# Mutations in a nanobody against a BrnT family toxin

Target, a bacterial BrnT family toxin: MDFEWDENKRLRNLDKHNIDFAVATEVFQDQERIETEDTREDYGEERIQVIGMAKPGILFVVYTERNSGNSYRLISARRANRKERAIYNSMLGQ

Starting nanobody (each chain is numbered sequentially): QLQLVESGGGLVQAGGSMRLSCAASGTGSLTQMGWHRQAPGKQRELVARIMRRSTQYDDSVKGRFTISRDNTKNTVYLQMNSLKVEDTAVYYCAAVRSADGFDGDMEAYWGQGTQVTVSS

Predicted complex (target, then binder):
Amino acid sequence: MDFEWDENKRLRNLDKHNIDFAVATEVFQDQERIETEDTREDYGEERIQVIGMAKPGILFVVYTERNSGNSYRLISARRANRKERAIYNSMLGQ
Amino acid sequence: QLQLVESGGGLVQAGGSMRLSCAASGTGSLTQMGWHRQAPGKQRELVARIMRRSTQYDDSVKGRFTISRDNTKNTVYLQMNSLKVEDTAVYYCAAVRSADGFDGDMEAYWGQGTQVTVSS
Repeated sequence: MDFEWDENKRLRNLDKHNIDFAVATEVFQDQERIETEDTREDYGEERIQVIGMAKPGILFVVYTERNSGNSYRLISARRANRKERAIYNSMLGQ
Repeated sequence: QLQLVESGGGLVQAGGSMRLSCAASGTGSLTQMGWHRQAPGKQRELVARIMRRSTQYDDSVKGRFTISRDNTKNTVYLQMNSLKVEDTAVYYCAAVRSADGFDGDMEAYWGQGTQVTVSS
């Protein structure tokens, strides 16, 4: 899987949330990750929300698919809040 | 608000088959749905889940259980074959969706459960 992002967004996200997009890509290796489609608004593209484990801990990541699903474009990444961590833990298989 | 209703549970002999259904009522699309089970004296555990592009199964049910989805009815199914006494549990349907709100919030929903009893 190839990952991409807007570099200015990466720097703003790192400044705001202390999470580098490069590290946030680790959530896609988490087989216990939870993904939902964000359907609240018409963004002009499909946005997917992920709760998944990475080195800093459980993260909340928003991404979209590009190149017919061959790459993931990261839009934002932050630490999961208490509710999101509770959802993640409640859905664990192991 | 989303409500999940399980059906199809009951008593079955070992080696038999059973199909569980979970119908979701309410608004919104569901990207992830699945089944968990809780045997007496044990913690609730994942059985199977269906995601946008993949499925996941607990190792103890691989090859015996099949999860499937009918998106036109917002319904997920669990086909259980070659049932064993160890499969006896309350089976819960679970779903996750984006909550209505700003900033990408998520919600988890659980059904009330349906009893599956496998007799030897």

All structures and changes in binding described here are computational predictions, not experimental observations.

Trial 1. Mutating the binder's Ser98 to Ala and Gly104 to Val is computed to be strongly unfavorable. In CDR3, alanine removes the hydroxyl that hydrogen-bonds to target Gln49, while valine may restrict the loop. The variant cannot be placed reliably, and the two effects cannot be separated.

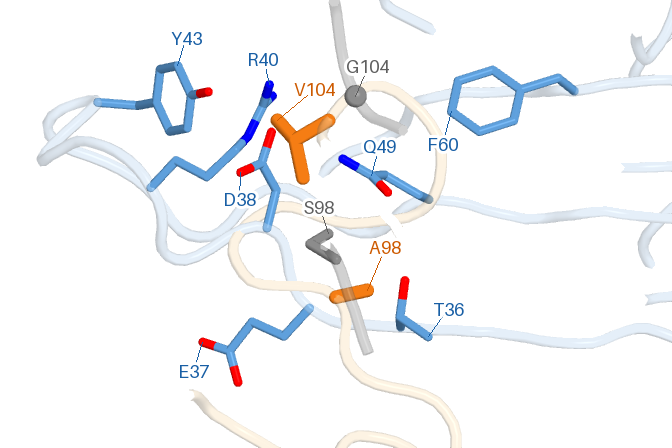
Ser98 to Ala and Gly104 to Val, overlaid on the earlier pose near target Gln49 and Phe60, with old side chains gray, new ones orange and target residues blue. Each close-up shows one of several predicted models, with close polar atoms joined by dashes; the text follows the consensus of the predictions, so the two can differ.

Trial 2. With Gly104 to Thr and Ala108 to Tyr, the design comes out far behind in the prediction. Binder Ala108 rests against target Ile87, where a ring may not fit. Again a branched residue replaces Gly104, but no dependable structure shows which mutation matters.

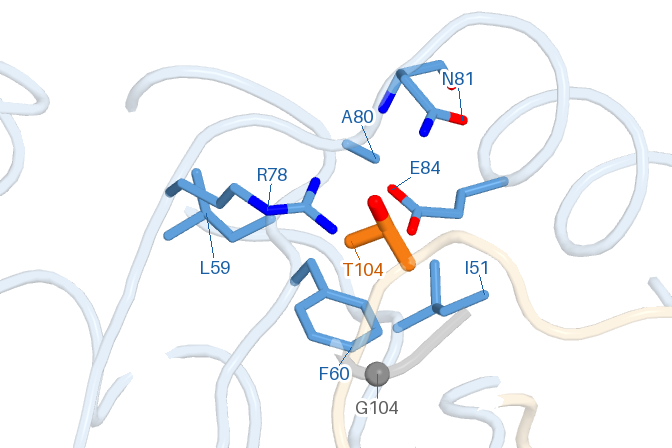
Gly104 to Thr, overlaid on the earlier pose near target Phe60 and Glu84.

Trial 3. Arg52 to Ser makes the nanobody much less likely to bind, by the model. This CDR2 arginine forms salt bridges with target Glu46 and Glu65 and lies against Ile48. Short, neutral serine cannot pair with those charges, which probably explains the loss.

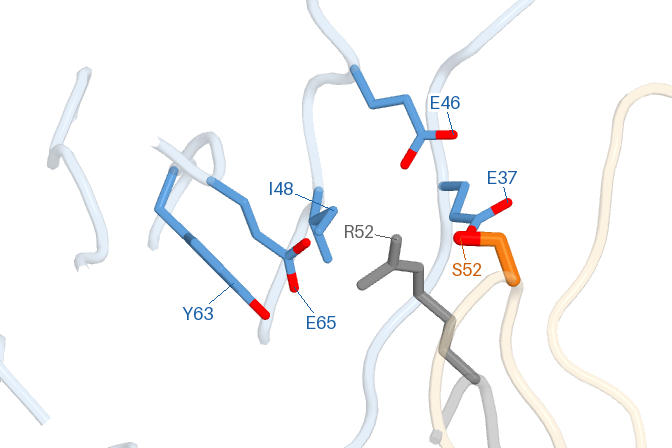
Arg52 to Ser, near target Glu46, Ile48 and Glu65.

Trial 4. Together, Met51 to Asp, Arg53 to Tyr and Met106 to Trp are computed to be highly unfavorable. Binder Arg53 pairs with target Glu65, and binder Met106 nestles among target Thr36, Gln49, Ile51 and Phe60. Tryptophan may overfill that site, although the variant's position is uncertain and any of the three could contribute.

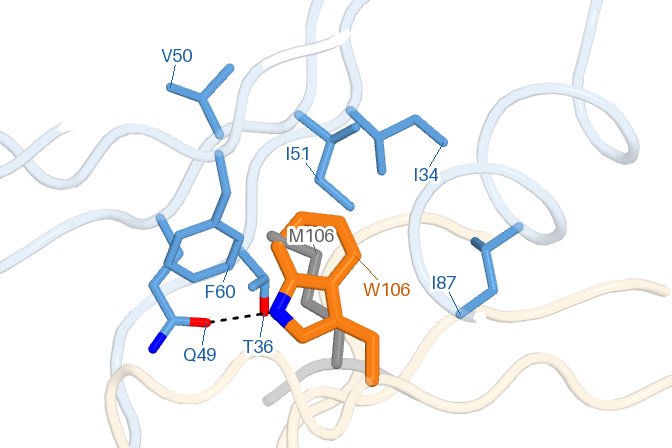
Met106 to Trp, among target Thr36, Gln49, Ile51 and Phe60.

Trial 5. Arg49 to His comes out behind in the prediction. The CDR2 arginine hydrogen-bonds to the backbone of target Gln31 and Glu32. Histidine is probably too short to do so, though no reliable complex confirms this.

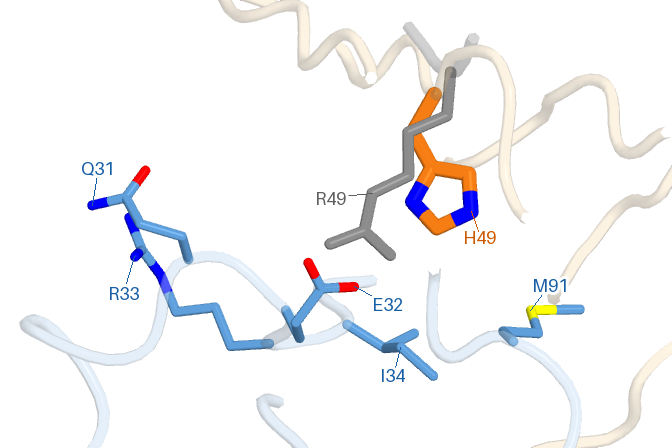
Arg49 to His, beside target Gln31 and Glu32.

Trial 6. The CDR1 mutations Ser29 to Asn, Thr31 to Tyr and Gln32 to Tyr are computed to be favorable. Binder Tyr31 trades a hydrogen bond to the backbone of target Glu37 for one to Glu46. Binder Tyr32 loses the backbone bond to target Glu35 but spans Ile34 and Met91, plausibly covering more hydrophobic surface. The new Asn29 makes little contact. All three carry forward into the template, the best design so far.

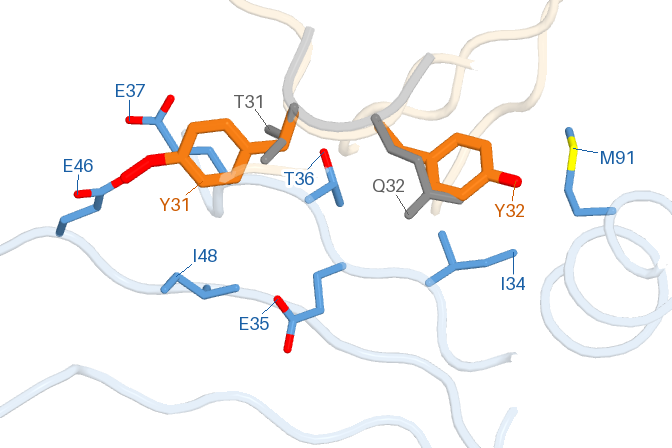
Thr31 to Tyr and Gln32 to Tyr, with target Ile34, Glu37, Glu46 and Met91.

Trial 7. A variant with Met51 to Glu, Gln56 to Tyr and Val96 to Asn is far less likely to bind, by the model. In the template, binder Met51 and Val96 both touch target Ile34, and the valine also meets Ile87. Polar replacements probably suit this patch poorly, but the variant has no trustworthy structure to check.

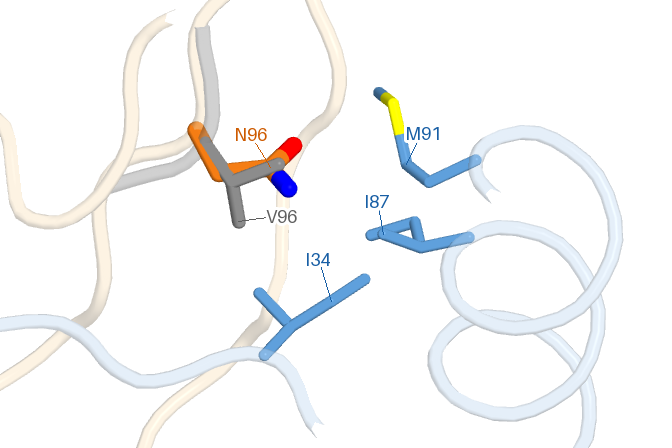
Val96 to Asn, overlaid on the earlier pose near target Ile34, Ile87 and Met91.

Trial 8. Met51 to Ser, Gln56 to Tyr and Met106 to Ser come out far behind in the prediction. Both methionines lie against the target's strands, and serines would likely leave gaps. The bond from binder Gln56 to the backbone of target Gln31 may also be lost.

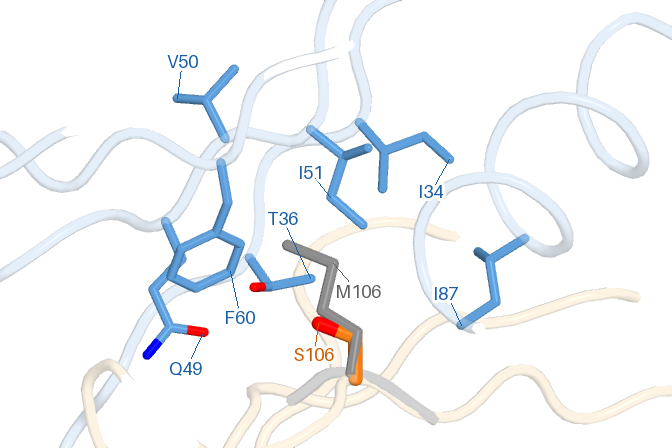
Met106 to Ser, among target Thr36, Val50, Ile51 and Phe60.

Trial 9. Combining Tyr32 to Met, Gly104 to Arg and Glu107 to Gln is computed to be unfavorable. Binder Met32 keeps the tyrosine's partners. The new Arg104 gains a salt bridge to target Asp38 but approaches the target's Arg40 and Arg47, while binder Gln107 gives up a salt bridge to target Lys83. These electrostatic costs may outweigh the gain.

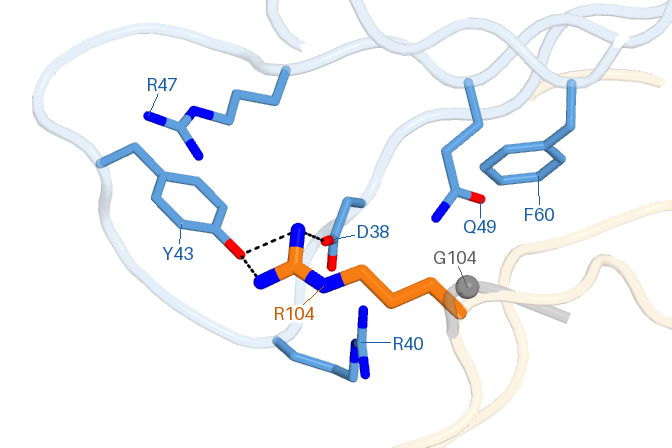
Gly104 to Arg, near target Asp38, Arg40 and Arg47.

Trial 10. Asp105 to Gly comes out ahead in the prediction and joins the template. The CDR3 aspartate hydrogen-bonds to target Asn81 but sits near the like charge of Glu84. Glycine makes little contact, so the benefit probably comes from relieving repulsion or letting the loop settle; binder Met106 now also reaches target Ile34.

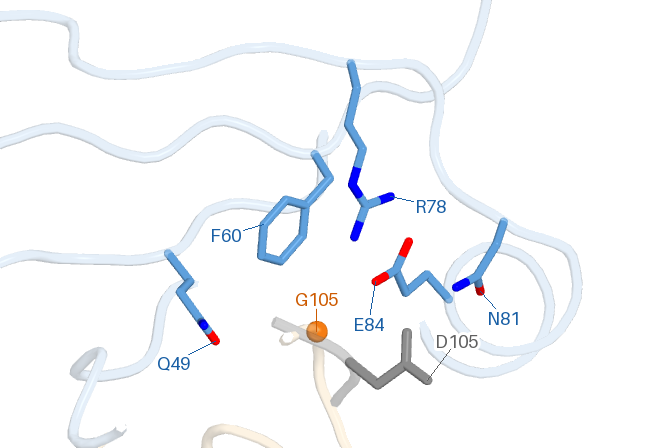
Asp105 to Gly, near target Asn81 and Glu84.

Trial 11. With Tyr31 to Thr and Gln56 to Arg, the design is more likely to bind, by the model. Binder Arg56 replaces a backbone hydrogen bond to target Gln31 with a salt bridge to Glu32. The restored Thr31 again bonds to the backbone of target Glu37. Either could account for the gain, and both enter the template.

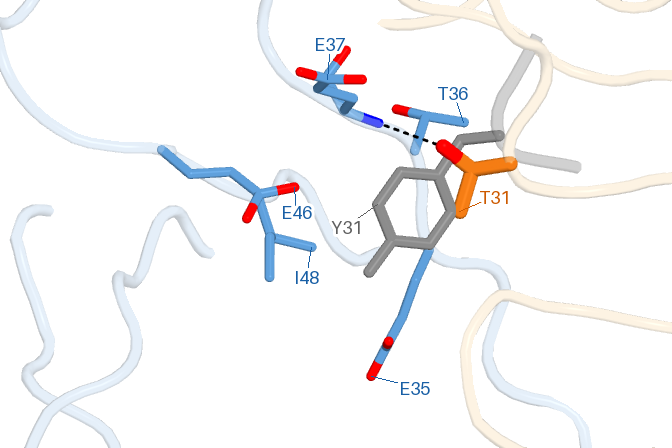
Tyr31 to Thr, beside target Thr36 and Glu37.

Trial 12. Arg53 to Glu is computed to be about neutral, and the template stands. The salt bridge to target Glu65 disappears, while binder Glu107 regains one with target Lys83. Tolerance of a charge reversal suggests that this CDR2 position matters less than its neighbor Arg52.

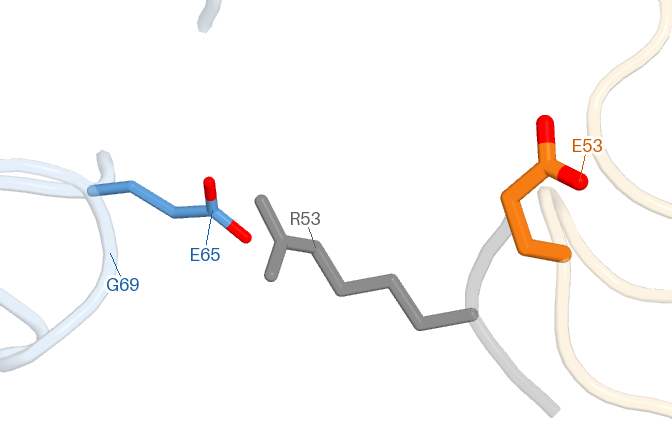
Arg53 to Glu, near target Glu65 and Gly69.

Trial 13. Ser98 to Arg comes out roughly level in the prediction and is not kept. Arginine exchanges the hydrogen bond to target Gln49 for a salt bridge to Asp38. Its closeness to target Arg40, and the loss of binder Arg52's bridge to target Glu65, may cancel any benefit.

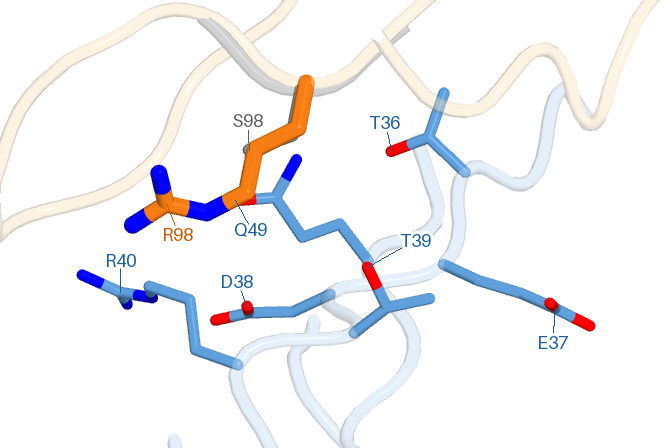
Ser98 to Arg, near target Asp38, Arg40 and Gln49.

Trial 14. Met106 to His is computed to be strongly unfavorable. The flexible CDR3 methionine fits against target Ile34, Thr36, Gln49, Val50 and Ile51. Histidine bonds to Thr36 and touches Ile51 and Phe60, but its rigid, polar ring apparently fills the site poorly. This single mutation isolates the position's importance.

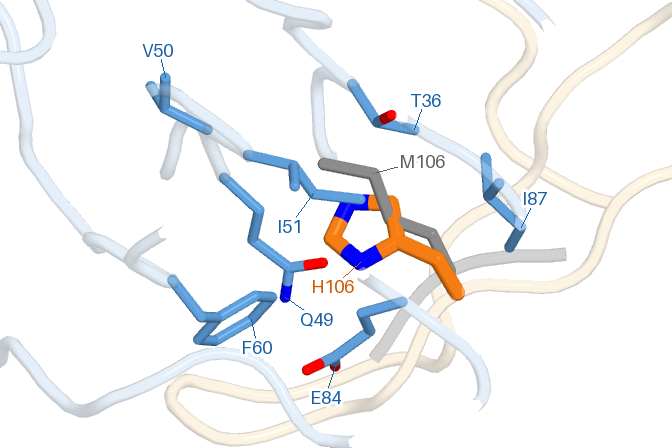
Met106 to His, among target Thr36, Ile51 and Phe60.

Trial 15. Arg52 to Tyr with Glu107 to Tyr leaves the nanobody less likely to bind, by the model. The new rings lean on target Ile48 and Lys83, respectively, but the salt bridges to target Glu46 and Glu65 are gone. As in trial 3, the missing positive charge is a likely cause.

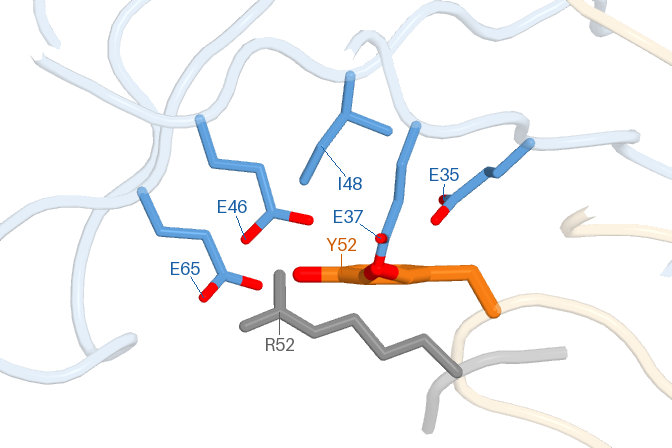
Arg52 to Tyr, near target Glu46, Ile48 and Glu65.

Trial 16. Thr31 to Asn leaves the prediction essentially unchanged, so threonine stays. Asparagine still touches target Thr36 and bonds to the backbone of Glu35 instead of Glu37, apparently an even exchange along the same strand.

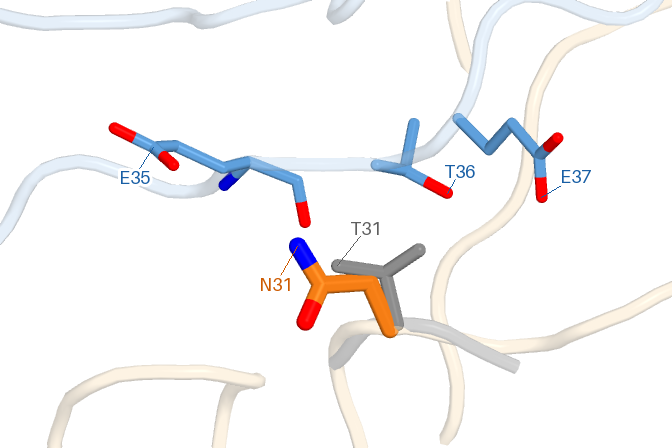
Thr31 to Asn, beside target Glu35, Thr36 and Glu37.

Trial 17. The pair Asp103 to Gln and Met106 to Asp comes out far behind in the prediction. Binder Asp103 only grazes the target, so a charge in the methionine's largely nonpolar site is the likelier cause, though the variant cannot be positioned with confidence.

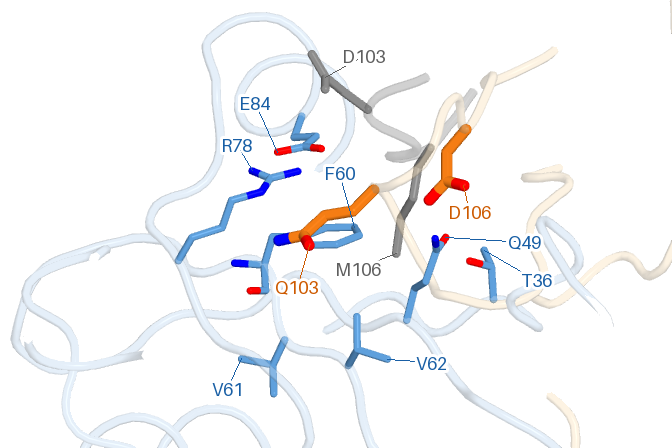
Met106 to Asp and Asp103 to Gln, overlaid on the earlier pose near target Gln49, Phe60 and Arg78.

Trial 18. Tyr32 to Arg, Arg56 to Lys and Ser98 to Ala are computed to be very unfavorable. The first two keep their partners, although binder Arg32 brings a charge against target Ile34 and Met91. Alanine loses the bond to target Gln49, and binder Arg52 loses its bridge to target Glu65. No single cause is isolated.

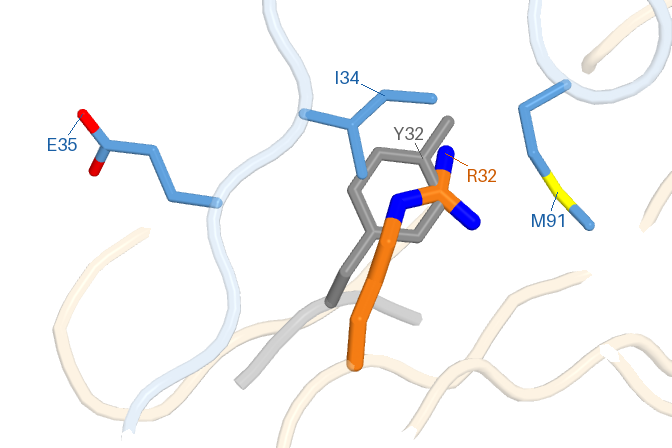
Tyr32 to Arg, with target Ile34, Glu35 and Met91.

Trial 19. After Asp58 to Ile, the design is about as likely to bind, by the model, and the template is retained. Either side chain at this CDR2 position only brushes the end of the target chain near Gln94, which may explain the tolerance.

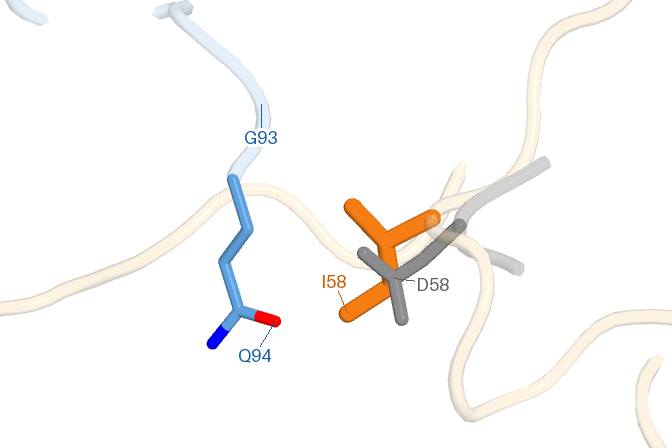
Asp58 to Ile, near target Gly93 and Gln94.

The best design overall is the template from trial 11: QLQLVESGGGLVQAGGSMRLSCAASGTGNLTYMGWHRQAPGKQRELVARIMRRSTRYDDSVKGRFTISRDNTKNTVYLQMNSLKVEDTAVYYCAAVRSADGFDGGMEAYWGQGTQVTVSS

It carries Ser29 to Asn, Gln32 to Tyr, Gln56 to Arg and Asp105 to Gly. Its interface is modeled with confidence, and it comes out far ahead of the start in the prediction.

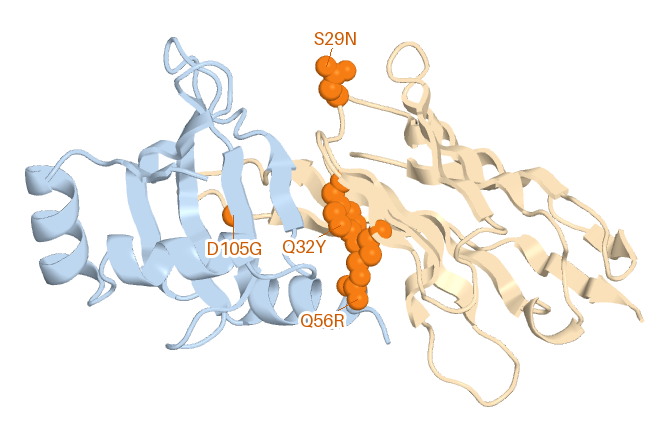
The final complex, with the target pale blue, the binder pale orange and side chains that differ from the start as orange spheres.

Against this target, the predictions favor a hydrophobic center flanked by matched charges. Binder position 106 calls for a flexible, nonpolar side chain, and every variant that replaces its methionine falls far behind. Binder Tyr32, Met51, Val96, Ala108 and Trp110 cover the patch formed by target Ile34, Ile87 and Met91, although none is tested alone.

Around that center, the model prefers binder Arg52 facing target Glu46 and Glu65, and arginine over histidine at binder position 49. The best design also pairs its Arg56 with target Glu32 and its Ser98 with target Gln49. Small polar residues suit binder position 31, while positions 53 and 58 tolerate the substitutions tried.

The predictions argue against polar or charged groups on the hydrophobic patch, loss of the charge at binder position 52, and an acidic side chain beside target Glu84. They favor glycine at binder position 105 and, less certainly, at 104, where every replacement comes with other mutations.